Side-chain recognition between a minibinder and a streptococcal DUF3805 protein

The starting design is a helical minibinder of 81 residues that lies against a largely helical face of a DUF3805 domain-containing protein from Streptococcus. Every structure and outcome described here is a model prediction, not an experimental result.

Target sequence: MQQIGKEGYGYLYVPDNWLPFTDLDGSDTYQYTREGYNIVTLYSYTKEDLAVEKIDQLAVKNAATSYYYGMESSNIYENLTASMSEVAGREAYQVYGTVKSDGKILCAWFFKTEKNDKVYLVSLEGDKETLNQVLPYIEGTWTATK

Starting binder: VRLRARLRILIITIYNKSEDGSLTRDEVYAYADEKRDRLGLSEDEFEEVFDEVWRQIERHAEDGDEFPFSFSEIEARSRRR

Predicted complex (target, then binder):
Amino acid sequence: MQQIGKEGYGYLYVPDNWLPFTDLDGSDTYQYTREGYNIVTLYSYTKEDLAVEKIDQLAVKNAATSYYYGMESSNIYENLTASMSEVAGREAYQVYGTVKSDGKILCAWFFKTEKNDKVYLVSLEGDKETLNQVLPYIEGTWTATK
Amino acid sequence: VRLRARLRILIITIYNKSEDGSLTRDEVYAYADEKRDRLGLSEDEFEEVFDEVWRQIERHAEDGDEFPFSFSEIEARSRRR
Repeated sequence: MQQIGKEGYGYLYVPDNWLPFTDLDGSDTYQYTREGYNIVTLYSYTKEDLAVEKIDQLAVKNAATSYYYGMESSNIYENLTASMSEVAGREAYQVYGTVKSDGKILCAWFFKTEKNDKVYLVSLEGDKETLNQVLPYIEGTWTATK
Repeated sequence: VRLRARLRILIITIYNKSEDGSLTRDEVYAYADEKRDRLGLSEDEFEEVFDEVWRQIERHAEDGDEFPFSFSEIEARSRRR
């Protein structure tokens, strides 16, 4: 097991066989990958990014809703679902969809910490087997700091 | 992609500030357009994203969906999907 992450985006553990990944421009997200186009992404939104005066659960919900709308408008996904979940004991908004063309899954979690400074995003895309391997680590090992 | 997502969040946030959904399309548009230069989007990109998001707001309202979405308590664990 290895800890991955970036200051400001948070940290979590993944298996040792996941490698750093840079998509397209590579400058504004943090990603690790495994063979078969399986990708975990860490990101965060500031108060400025969200145009809010404070980070509360409504701000988290609005970010998750926006992600859902983005998946919907892409027309890539089917079986879109918005659910409540937990990440490291924190209430999280979960968005889930299945890629129409190959059945791969995109799942994203939106949550905040008690500092109320950011909305954090963790996403996983890949096959069901990979999802099952990494999900316990996403749900169990996330921290804002090393 | 990042700029489009930020605009989408902004539009949703402005619309939801009116707890009872009282803002009109023109009002939401005016507020969002005020922020366009700060976001760095072209006029064409702004129009495309705004129209797209507004159609989603209207469609979900027509379908009886609450906005922002009522997230289901039924299945929160993706391992079972």

The binder's first helix sets R8, I9 and I12 against the target helix bearing N62, T65, S66 and Y69. Its third helix meets target Y69, E72 and S73, while the following loop and fourth helix reach the strand around target A82. Each mutant is made from the current lead, initially this design. Mutations always refer to the binder.

The first mutant is R2H/R8N/I9V. R2 pairs with target D28, R8 lies against target S66, Y69 and G70, and I9 against target Y45, L50 and S66. Predicted binding is about equal to that of the current lead, which is retained. The binder sits differently, with H2 on target S74 and I76, N8 hydrogen-bonded to target Y45, and V9 on target Y43 and Y45. New contacts apparently offset the lost ones.

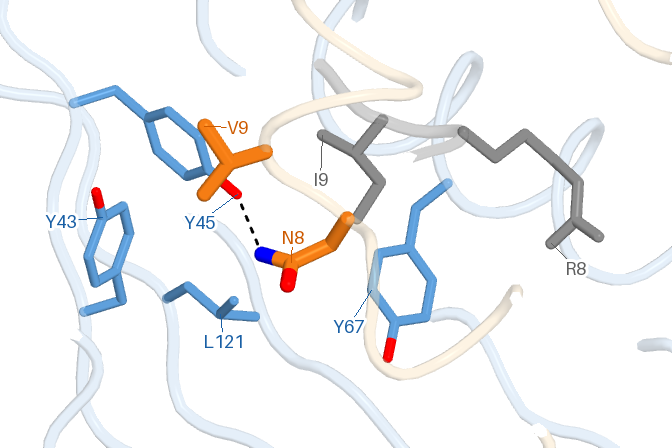
R8N/I9V near target Y43, Y45 and Y67, with old side chains gray (laid onto the new pose), new ones orange and target residues blue. These views use one predicted model apiece and draw its polar contacts as dashes; a bond that most other predictions lack is treated as absent in the text.

In N16S/F71T/R77Y, N16 starts out hydrogen-bonded to target N62, F71 rests on target K61, A82, S83, M84 and Y93, and R77 has no steady partner. The mutant is predicted to enhance affinity greatly and becomes the current lead. The pose shifts: S16 keeps the hydrogen bond, T71 leaves the interface, and Y77 packs against target Y96. Binder F69 now occupies much of F71's former site. Removing one ring may let its neighbor settle in, although no single mutation can be credited.

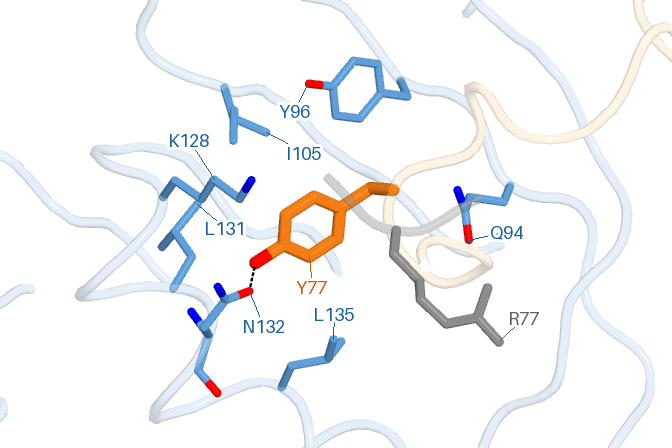
R77Y near target Q94, Y96 and L135, with the old binder laid onto the new pose.

R8M/I9F replaces the arginine lying on target S66 and Y69 and the isoleucine on target Y45, L50 and S66. Its computed binding is judged far worse than the lead's. No reliable pose emerges; lost charge or added bulk could be responsible.

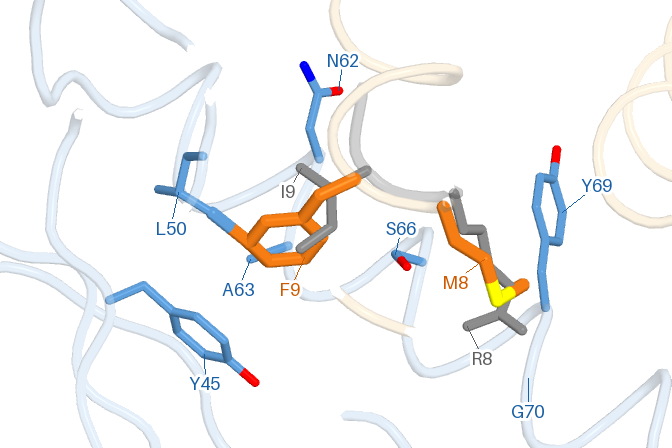
R8M/I9F with target Y45, L50, S66 and Y69.

R8M/I9F/I57V repeats that pair and shortens I57, which grazes target Y69. The modelled interaction is much weaker than the lead's. Placement is again uncertain, so trimming this peripheral side chain evidently offers no rescue.

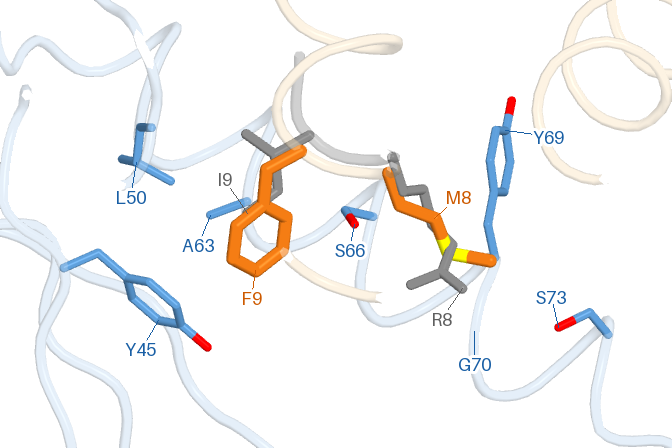
R8M/I9F from the triple mutant, with target Y45, L50 and Y69.

S16W/P68Y/S78Q alters two serines, hydrogen-bonded to target N62 and Q94 respectively, and a proline resting on target T65, Y68 and A82. It is predicted to reduce affinity sharply. The complex cannot be placed with confidence. All three replacements are larger, making crowding a plausible cause.

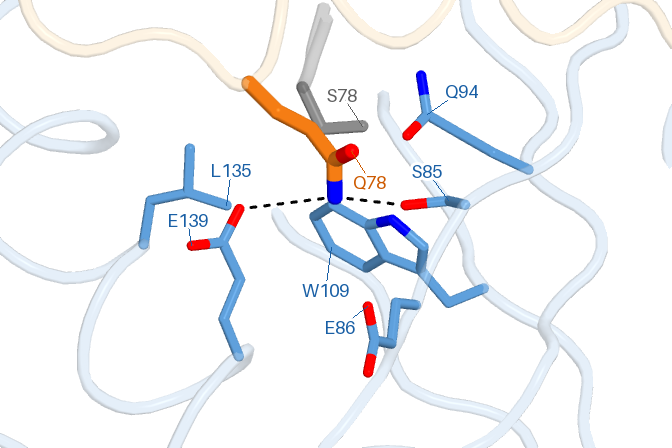
S78Q with target S85, E86 and Q94.

In F67M/F69Y/R79K, F67 initially touches target Y68 and Y69, F69 covers target K61, A64, A82, S83 and Y93, and R79 makes no lasting contact. Computed binding is judged worse. M67 moves to target K61, and the new tyrosine hydrogen-bonds to target T65, which binder P68 no longer touches. The added hydrogen bonding may not repay the loop's lost packing.

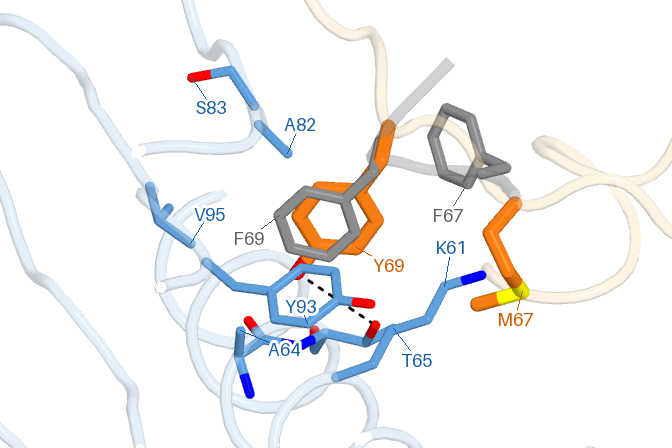
F67M/F69Y with target K61, T65, A82 and Y93.

R8K/D65S changes R8, on target S66 and Y69, and D65, at the fringe of target K61. Binding is expected to fall far below the lead's. The model finds no dependable pose. Lysine keeps the charge but lacks arginine's flat guanidinium group, which may matter beside a tyrosine, though D65S could also contribute.

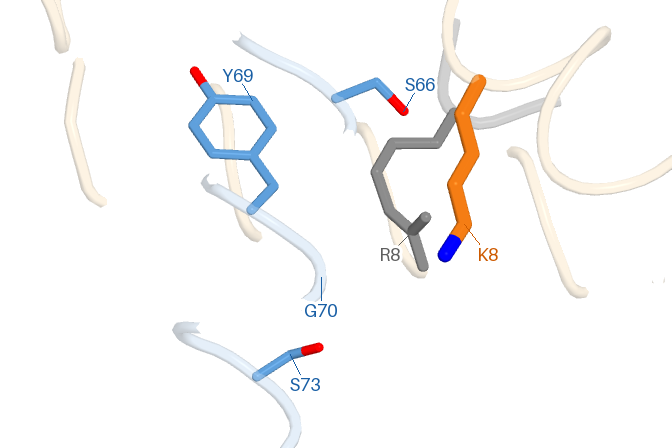
R8K with target S66, Y69 and G70.

Q56M/R59Y replaces a glutamine that hydrogen-bonds to target E72 and the backbone of target Y69, and an arginine salt-bridged to that same glutamate. The pair is predicted to lower affinity substantially. M56 still packs on both target residues, but Y59 scarcely reaches the glutamate. The carboxylate loses two polar partners, for which nonpolar contact is probably a poor substitute.

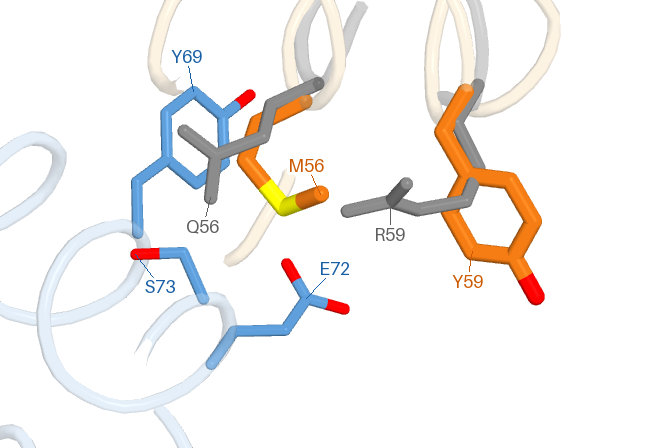
Q56M/R59Y with target Y69, E72 and S73.

I9T/Q56F/F69L touches three regions: I9 by target Y45 and L50, Q56 by target Y69 and E72, and F69 by target A82 and Y93. Its modelled binding is judged far worse. No pose is convincing. Each mutation removes hydrophobic surface or hydrogen-bonding capacity, and their effects cannot be separated.

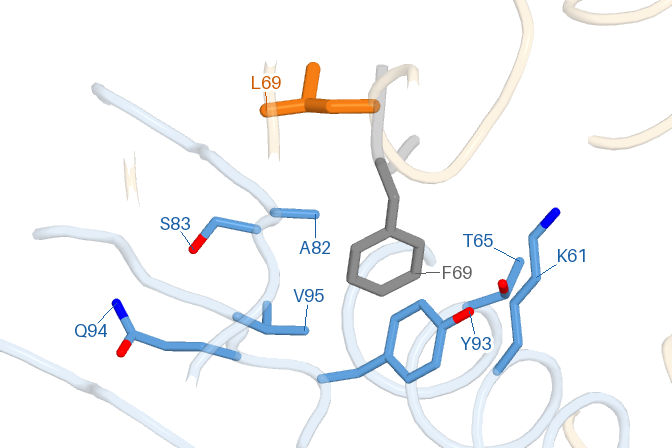
F69L with target K61, A82, S83 and Y93.

In R2Y/R8T/Y77V, the outgoing R2 forms a salt bridge with target D25, R8 lies on target S66 and Y69, and Y77 on target Y96. The predicted interaction is much poorer than the lead's. The binder has no well-defined position, perhaps because an ion pair and two long packing side chains go together.

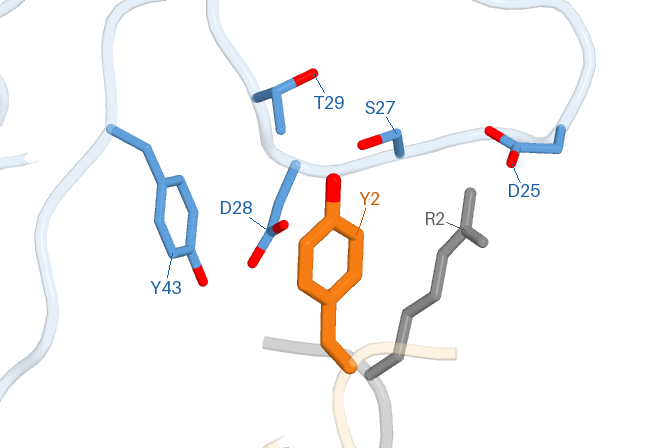
R2Y near target D25, D28 and Y43, with the mutant laid onto the earlier pose.

R59K/D65Q/E75V changes R59, paired with target E72, along with D65, which brushes target K61, and E75, which has no steady partner. It is predicted to reduce affinity. K59 keeps the salt bridge, while Q65 and V75 make no stable contact. The bridge from binder R6 to target D49 disappears, but other contacts form, and the balance does not clearly explain the decline.

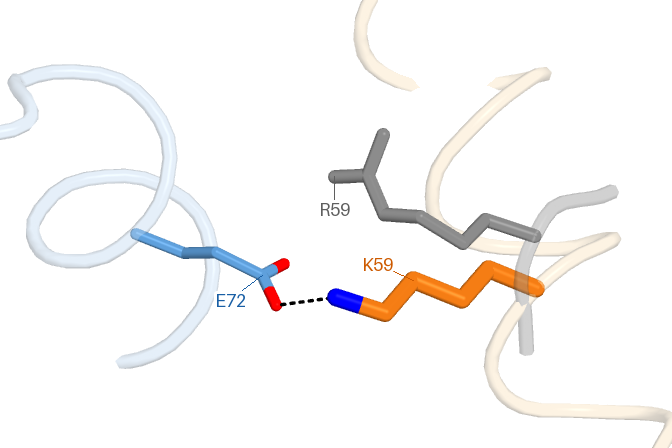
R59K with target E72.

R4E/E66G replaces R4, which has no regular target contact, and E66, which only skims target K61. Its computed binding is judged better, and it becomes the current lead. E4 stays unengaged, but the backbone of G66 hydrogen-bonds to target Y69. Binder T13 gains a hydrogen bond to the backbone of target L50, and binder E52 one to target S73. Glycine's flexibility may help the loop fit, although R4E could share the credit.

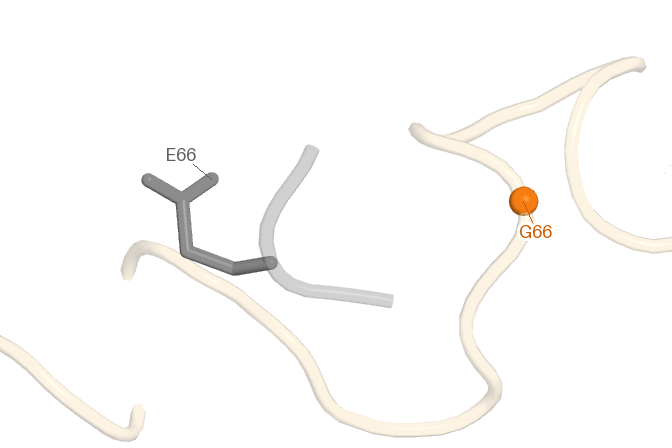
E66G, with the old binder laid onto the new pose and no target residue close enough to draw.

V1M/I9F/Y15F changes V1, which packs on target Y43, Y45 and D49 and bonds to Y43 through its backbone, together with I9, on target Y45, L50 and S66, and the unengaged Y15. Predicted binding is far weaker than the new lead's. The binder shifts, leaving M1 just touching target L106, F9 on target Y67 and F15 without a partner. Larger side chains seem to dislodge the first helix.

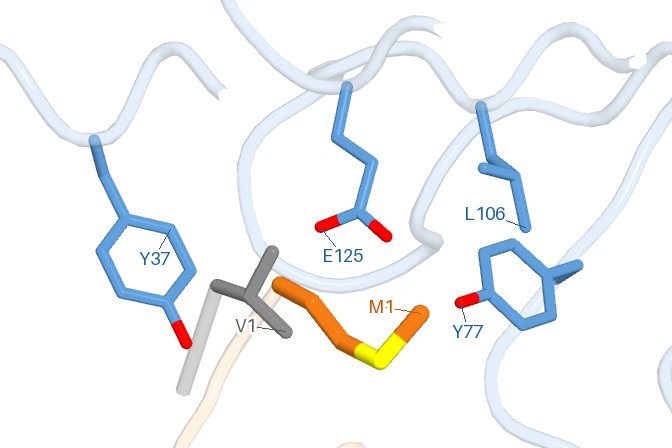
V1M near target Y37 and L106, with the old binder laid onto the new pose.

R8E/P68A replaces R8, which now also hydrogen-bonds to the backbone of target S66, and P68, nestled among target T65, Y68, Y69 and A82. It is predicted to weaken binding greatly. In a different pose, E8 has no steady partner and A68 only grazes target A82. Glutamate cannot donate arginine's hydrogen bond, and alanine lacks proline's ring, so both probably loosen the fit.

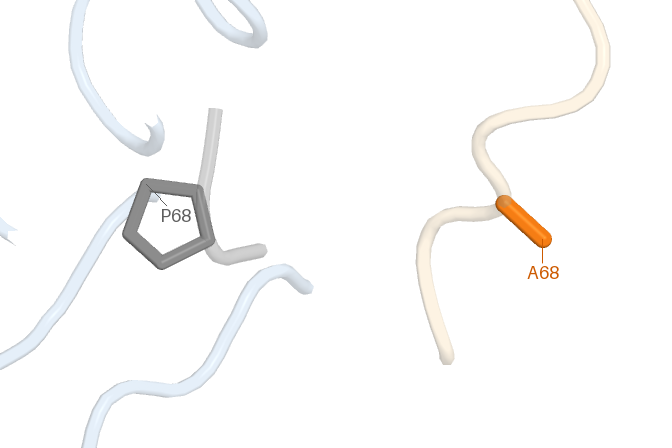
P68A, with the old binder laid onto the new pose and no target residue within drawing range.

R8M/I9F/I12V combines the earlier mutations at R8 and I9 with one at I12, which spans target N62, T65, S66 and Y69. Modelled binding is judged far worse. V12 keeps those neighbors, but M8 loses the hydrogen bond and its contact with target Y69. F9 leaves target Y45 for A59, N62 and A63, and binder V1 loses contacts. The ring may be too large for isoleucine's niche.

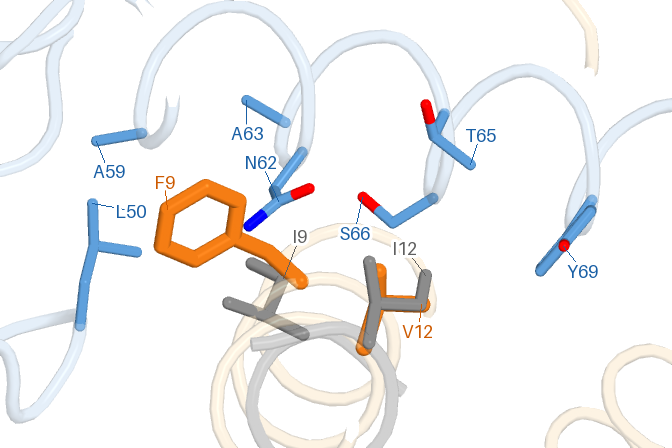
I9F/I12V with target L50, N62, A63 and S66.

V1M/I9F/R25Y again alters the two residues flanking target Y45, plus R25, which has no lasting target contact. The expected affinity is far below the lead's. M1 retains only target Y45, F9 lies on target L50, V52, N62 and A63, and Y25 is unengaged. Binder T13 loses its hydrogen bond, again suggesting a poorly seated helix.

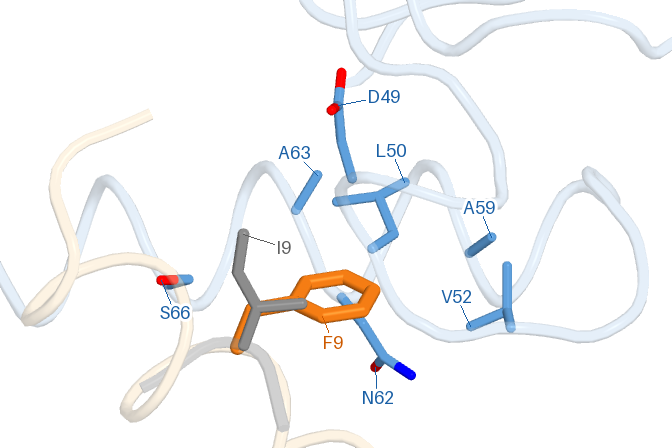
I9F with target L50, V52, N62 and A63.

R8M/D33E/I57V changes R8, on target S66 and Y69, the noncontacting D33, and I57, at the edge of target Y69. It is predicted to cut affinity sharply. The pose shifts, carrying M8 to target Y67, G70, M71 and Y77, while E33 and V57 have no steady partners. With I9 intact, the result suggests that losing R8 is costly in this pose, though it is not tested alone.

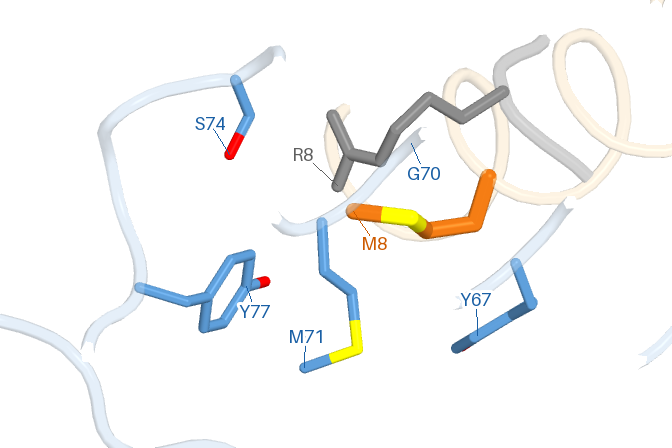
R8M near target Y67, G70 and M71, with the old binder laid onto the new pose.

V1M/R8M/I12V replaces V1, by target Y43 and Y45, and R8 and I12, both on target S66 and Y69. Its computed binding is judged worse. M1 disengages, and a shift brings M8 and V12 onto target Y67. Binder T13, E52 and Q56 each lose a hydrogen bond, which the new packing apparently cannot replace.

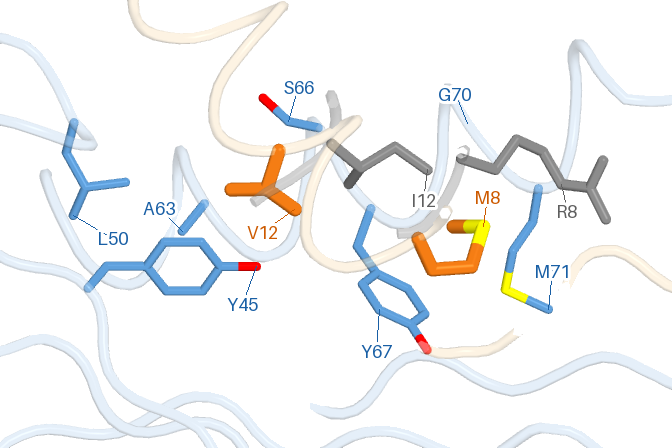
R8M/I12V near target Y45, S66 and Y67, with the old binder laid onto the new pose.

I9F/L39V/S72E changes I9, on target Y45, L50 and S66, and two residues without steady target contacts. Predicted binding is far poorer than the lead's. No trustworthy pose is found. The outcome matches every other mutant containing I9F, although that mutation never appears alone.

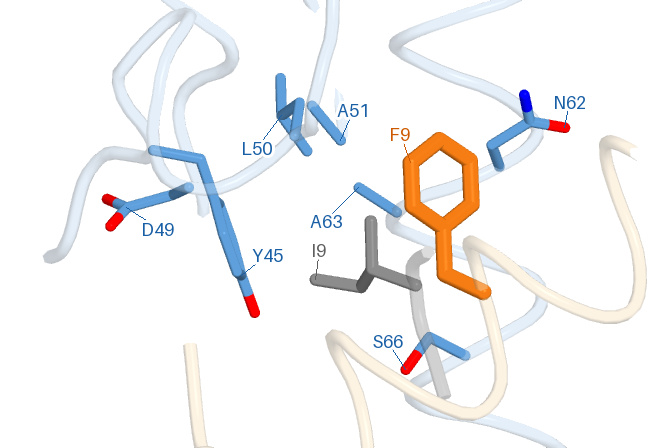
I9F near target Y45, L50 and S66, with the mutant laid onto the earlier pose.

The best design overall carries R4E/N16S/E66G/F71T/R77Y. It has a confidently modelled interface and is predicted to bind far better than the starting design.

Final binder: VRLEARLRILIITIYSKSEDGSLTRDEVYAYADEKRDRLGLSEDEFEEVFDEVWRQIERHAEDGDGFPFSTSEIEAYSRRR

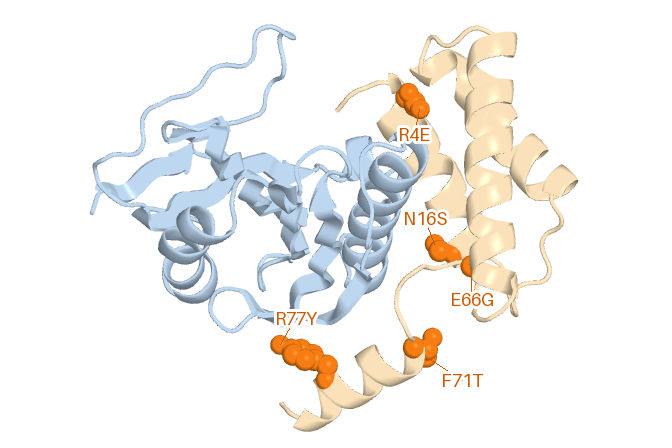
The final complex, with the target pale blue, the binder pale orange and the side chains that differ from the start as orange spheres.

For this target, the predictions favor compact, branched hydrophobic residues along the start of the binder: V1 by target Y43 and Y45, I9 by target Y45 and L50, and I12 across the central target helix. They favor arginine at binder position 8, where it both packs and donates a hydrogen bond, and accommodate a small polar residue at position 16 beside target N62. Target E72 is best met by the polar group of binder Q56, R59 and H60, while binder R2 and R6 pair with target D25 and D49.

In the binder's loop, the favored arrangement is glycine at 66, proline at 68 and phenylalanine at 69, the last lying by target A82 and Y93. Beyond it come a small residue at 71 and Y77, which finally rests on target M84, S85 and E91. Because mutations came in groups, these preferences are inferences. The predictions argue against added bulk at positions 1 and 9, replacing R8 in this pose, altering P68, and trading the hydrogen bonds around target E72 for hydrophobic contact.